The target was a Relaxase/Mobilisation nuclease domain-containing protein from Megasphaera.

Target sequence: MSILKFVDRTPKTISQMYTYLTDPEKTDIGGIFGIGINPRMAVEEMNFAQLVYYRDKLEHPYIQIIFSFDKNLVLSLATLRKICMEIGYVLMPDERQVLGTIHYKETNHIHCHYILNYVGIQGNLYRQKYSVKYYKGKRLIT

Starting nanobody, numbered sequentially along its chain: EVQLVESGGGVVQPGGSLRLSCVASRITFSTSSMAWYRQTPGNQRDWLATILSNGGLIYADSVKGRFTVSRDNAKNTVYLQMNSLRPEDTALYYCRDNNYAYWGQGTLVTVSS

All structures and binding outcomes described here are computational predictions, not experimental measurements.

## Variant 1: G56Q/L57F/N98G

With G56Q/L57F in CDR2 and N98G in CDR3, the nanobody was less likely to bind, by the model, than the starting design. Binder L57 had formed backbone hydrogen bonds with L73 and L75 of a target strand and packed against V74, while the neighbouring G56 had only grazed the target. Binder N98 had hydrogen-bonded to the backbone of target K105 and rested against E106. The variant had no reliable pose, so crowding beside the strand and loss of the asparagine's bond both remained possible causes.

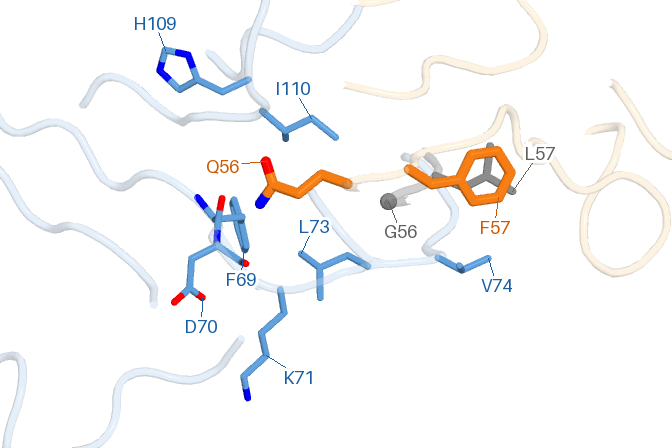
G56Q and L57F near target K71, L73 and V74, with old side chains in gray, new ones in orange and target residues in blue. The close-ups each come from a single predicted structure, whose polar contacts are dashed; a bond that most other predictions lack is treated as absent in the text.

## Variant 2: S33G/N99M

The pair S33G/N99M lowered the modelled likelihood of binding. In CDR1, S33 had hydrogen-bonded to the backbone of target T107 and packed against N108, which also formed a hydrogen bond with binder N99 in CDR3. Neither glycine nor methionine offers a comparable polar group, which may explain why the model could not place the variant with confidence.

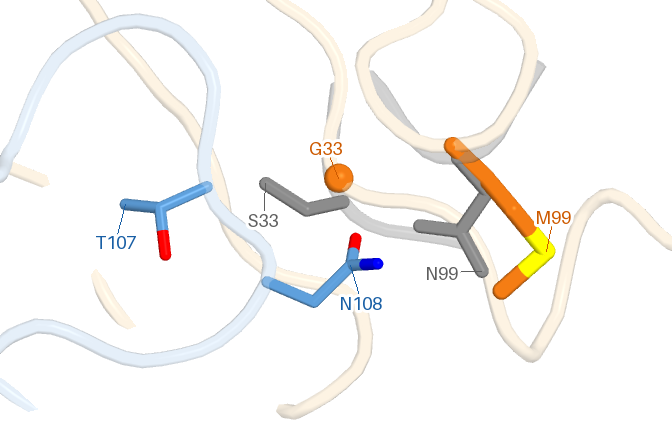
S33G and N99M beside target T107 and N108.

## Variant 3: L52W/I58V/Y59R

Three CDR2 substitutions, L52W/I58V/Y59R, gave a design that the model judged less likely to bind. Binder L52 had packed against target I110, and I58 against L73, L80 and I110. Binder Y59 had lain along target V74 to S76, making backbone bonds with L75 and L77. No dependable pose emerged. A bulky tryptophan or a charged arginine could have disturbed this largely hydrophobic surface, but the effects could not be separated.

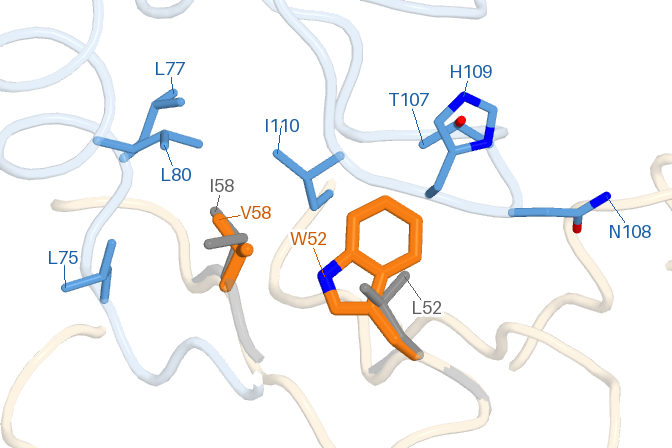
I58V and L52W near target L75, L80 and I110, with the variant laid onto the earlier design's pose.

## Variant 4: I58V

On its own, I58V made the nanobody far more likely to bind, by the model, and this became the best design so far. Valine, shorter by one carbon, kept the contacts with target L80 and I110 but gave up L73. Binder L52 and N54 now packed against target K71, and N54 traded its hydrogen bond with N72 for one to the K71 backbone. The smaller side chain may have let CDR2 settle more comfortably in this background.

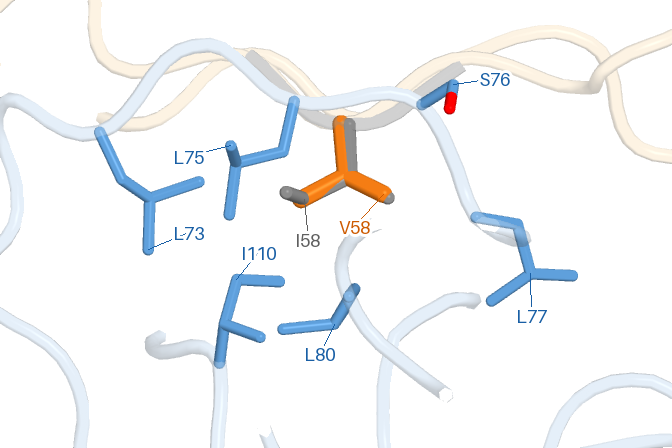
I58V among target L73, L75, L80 and I110.

## Variant 5: S33Q/L52D

Adding S33Q/L52D left the design far less likely to bind in the model. Binder S33 had sat against target N108, and L52 against K71, N108 and I110. The variant lacked a trustworthy pose. Glutamine may have been too long for the serine's place, and aspartate would have brought a charge to a spot suited to nonpolar packing.

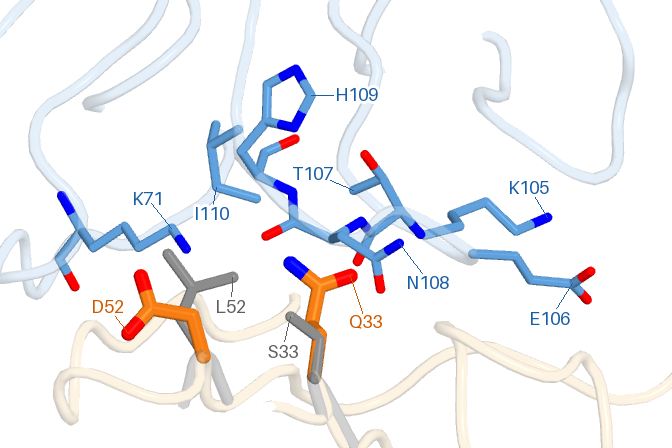
S33Q and L52D near target K71, N108 and I110, with the variant laid onto the earlier design's pose.

## Variant 6: N54D/L57T/V58L

The modelled chance of binding fell sharply with N54D/L57T/V58L. These CDR2 substitutions affected three contact points at once: N54 at target K71, L57 along the strand from L73 to L75, and V58 against L80 and I110. Without a credible pose, the loss could not be traced to any one of them.

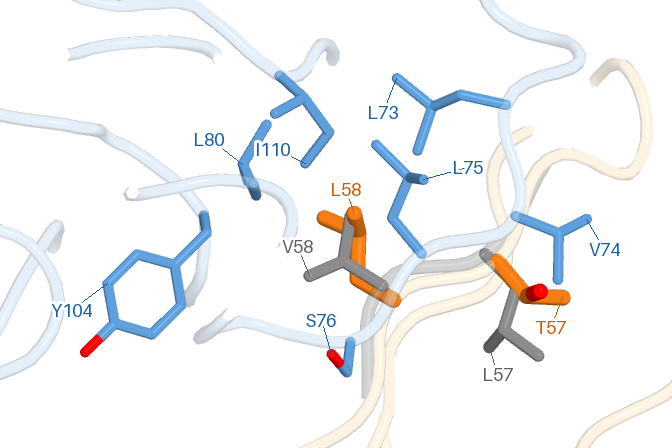
V58L and L57T near target V74, L80 and I110, with the variant laid onto the earlier design's pose.

## Variant 7: L57I

With the conservative substitution L57I, the nanobody was less likely to bind, by the model, than the best design so far. Isoleucine retained both the backbone pairing with target L73 and L75 and the packing on V74. Nearby, binder V58 and K64 gained contacts with target L75 and S76, respectively, but L52 lost K71, N54 lost its bond to K71, and Y59 stopped packing on L75. These indirect losses may have outweighed the gains.

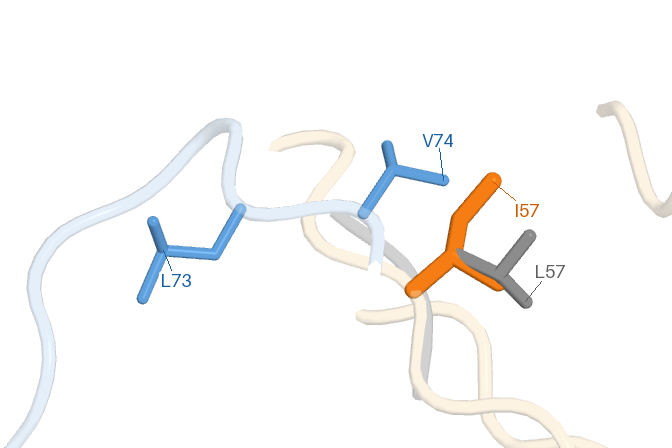
L57I beside target L73 and V74.

## Variant 8: N54D/L57T

With V58 left in place, N54D/L57T was far less likely to bind according to the model, so V58L had not been needed for the drop in variant 6. Again the pose was uncertain. Aspartate cannot donate a hydrogen bond to the backbone of target K71 as asparagine can, and threonine offers V74 less hydrophobic surface than leucine. Either might have been responsible.

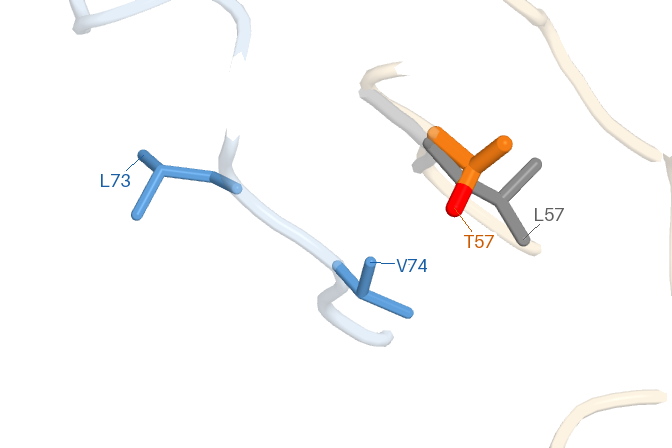
L57T beside target L73 and V74.

## Variant 9: L52I

By the model, L52I alone made binding less likely. Leucine had packed against target K71, N108 and I110, whereas isoleucine, which branches closer to the backbone, met H109 and I110. Binder N54 also lost its hydrogen bond to target K71, suggesting a looser hold on that loop.

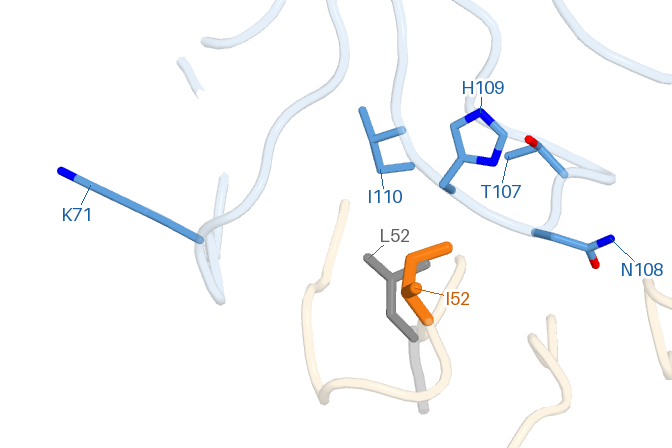
L52I among target K71, N108, H109 and I110.

## Variant 10: L52I/L57I/R96K

The combination L52I/L57I/R96K was more likely to bind, by the model, and was carried forward. Binder I52 packed against target N108, H109 and I110, I57 preserved the strand pairing, and K96 in CDR3 kept the salt bridge that arginine had made with target E106. Binder N54 lost its hold on target K71, and Y59 its packing on L75. In exchange, V58 and framework K64 packed on L75, and framework D61 hydrogen-bonded to the backbone of target L77.

Each isoleucine had been unfavourable alone, and R96K was never tested separately. The gain could therefore have come from the lysine or from the way the substitutions fitted together.

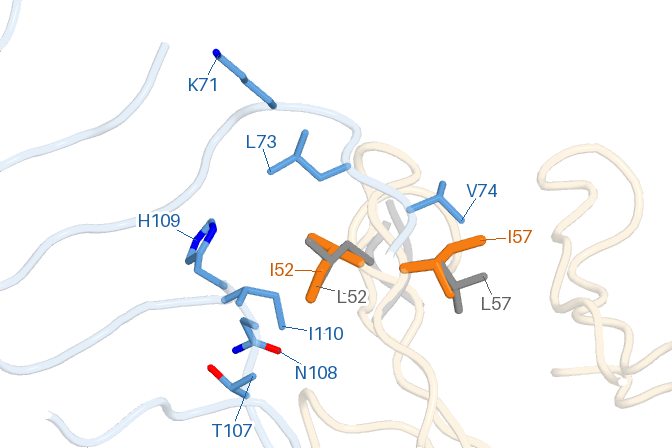
L52I and L57I near target V74, N108, H109 and I110.

## Variant 11: V58I

The reversion V58I was about as likely to bind, by the model, and valine was retained. Isoleucine still packed against target L77, L80 and I110, although both it and binder K64 lost contact with L75. The large advantage of valine in variant 4 thus appeared to depend on the surrounding residues.

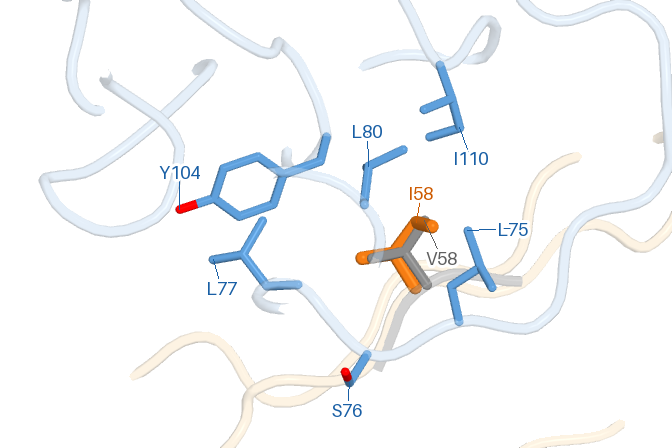
V58I among target L75, L77, L80 and I110.

## Variant 12: I52D/Y59S/N98I

Binding became far less likely in the model with I52D/Y59S/N98I. The pose shifted, and binder V58 and K64 left target L75. Binder D52 gained a hydrogen bond to the backbone of target I110 but lost N108. S59 kept the backbone pairing without tyrosine's packing on target V74. I98 packed along target E106 to N108 but could not replace asparagine's hydrogen bonds to the K105 and T107 backbone. The substitutions plausibly mismatched both surfaces, putting polar groups at hydrophobic contacts and a hydrocarbon at a polar one.

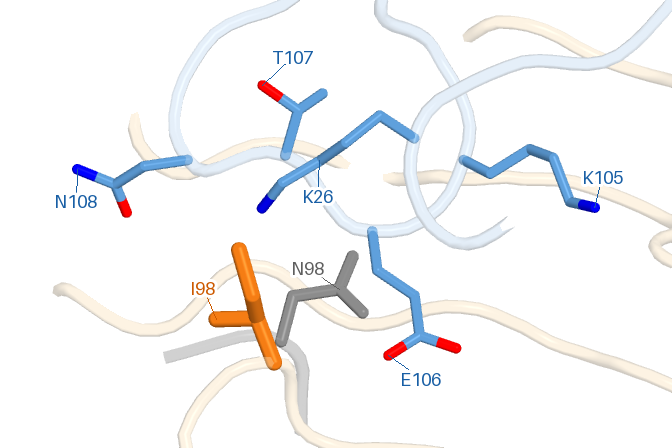
N98I beside target K105, E106, T107 and N108.

## Variant 13: I52F/G56Y

Introducing two aromatic residues, I52F/G56Y, produced a variant that the model considered far less likely to bind. Binder I52 had fitted against target N108 to I110, and G56 had only brushed K71 to L73. No convincing pose was found. The rings may have been too large, or position 56 may have needed the backbone freedom of glycine.

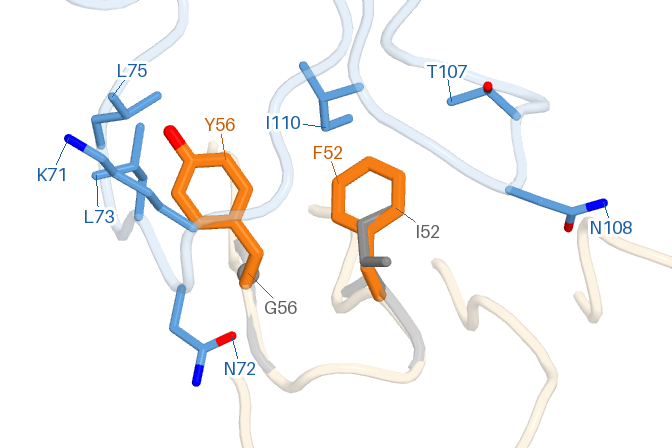
G56Y and I52F near target K71, L73, N108 and I110, with the variant laid onto the earlier design's pose.

## Variant 14: N54S/G56I/I57T

For N54S/G56I/I57T, the modelled likelihood of binding dropped steeply. Binder N54 and G56 had made only glancing contact with the target loop around K71, while I57 had paired with the strand and packed on V74. The variant could not be placed reliably. Every replacement of G56 and every threonine at 57 had accompanied a loss, though always alongside other substitutions.

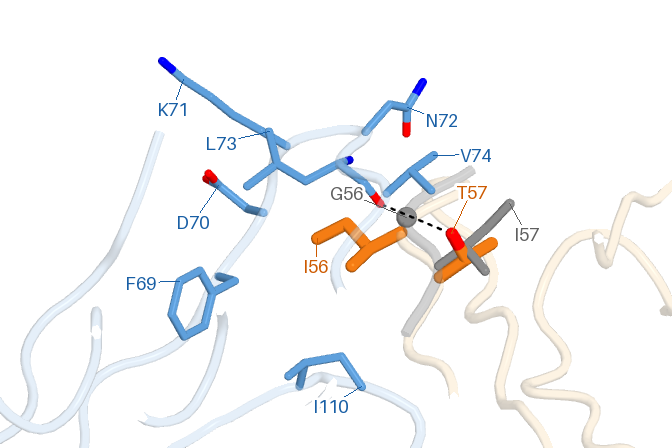
I57T and G56I near target K71, L73 and V74.

## Variant 15: G55T/A101P

With G55T in CDR2 and A101P in CDR3, the nanobody was more likely to bind, by the model, and became the best design so far. Glycine had scarcely reached the target, whereas T55 packed against and hydrogen-bonded to target N72 and formed a backbone bond with L73. Binder G56 added a backbone bond with target K71, extending the pairing. P101 made no lasting contact, and binder K96 lost its packing on target E106 while keeping the salt bridge. The contacts pointed to threonine as the likelier source of the gain, although it was not tested alone.

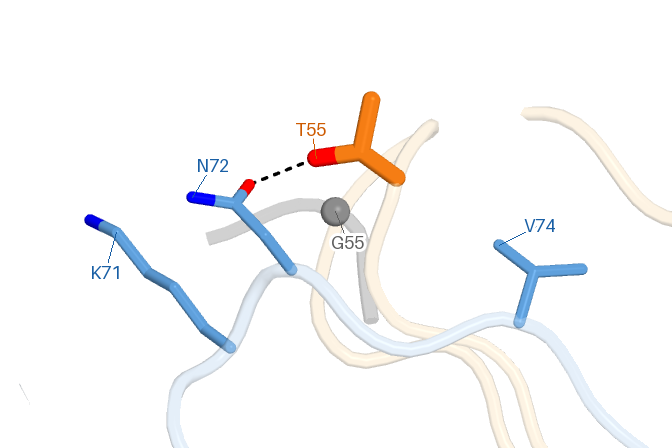
G55T beside target K71, N72 and V74.

## Variant 16: Y100R/P101A

Y100R/P101A left the modelled likelihood of binding essentially unchanged and was not adopted. Neither tyrosine nor arginine at position 100 steadily engaged the target. The restored A101 grazed target E106, and binder K96 packed against it again. This suggested that these two CDR3 positions mattered little and that the proline was dispensable.

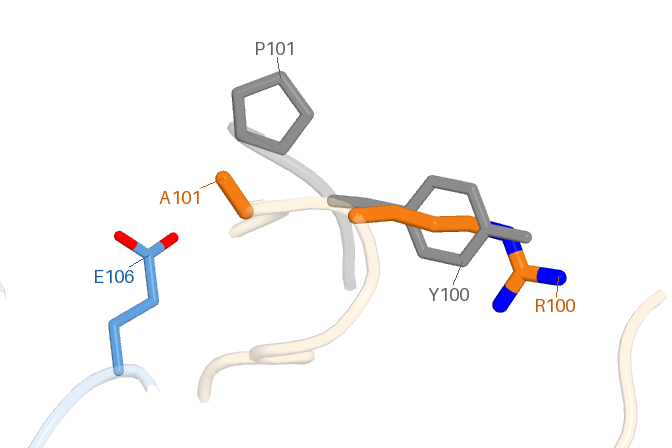
P101A and Y100R near target E106.

## The final design and the target's preferences

The best design overall was variant 15, which carried L52I/G55T/L57I/I58V/R96K/A101P. By the model, it was far more likely to bind than the starting nanobody, and its interface was predicted with confidence.

Final sequence: EVQLVESGGGVVQPGGSLRLSCVASRITFSTSSMAWYRQTPGNQRDWLATIISNTGIVYADSVKGRFTVSRDNAKNTVYLQMNSLRPEDTALYYCKDNNYPYWGQGTLVTVSS

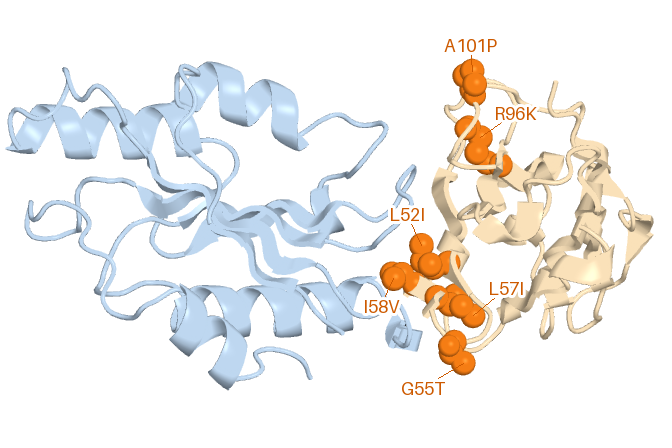
The final complex, with the target in pale blue, the binder in pale orange and side chains that differ from the start as orange spheres.

The predictions favoured a CDR2 whose backbone, from positions 55 to 59, paired with the target between K71 and L77. Its preferred side chains were threonine at 55 facing target N72, glycine at 56, leucine or isoleucine at 57 over V74, and tyrosine at 59. Moderate aliphatic residues suited position 52, near target N108 and I110, and position 58, against L80 and I110, with the best isomer or size depending on the neighbours.

The target loop from Y104 to N108 was served mainly by polar groups: hydrogen bonds from binder S33, T50, N98 and N99, and a positive charge at 96 for E106. In the framework, W47 packed against target L77, Y104 and K105, D61 bonded to the backbone of L77 and A78, and K64 lay against L75 and S76, although none of these three was varied.

The predictions disfavoured aromatic or acidic residues at 52, larger residues at 56, threonine at 57, and removal of the polar groups at 33, 98 and 99. These cautions rested on combined substitutions, so they were less certain for any single position.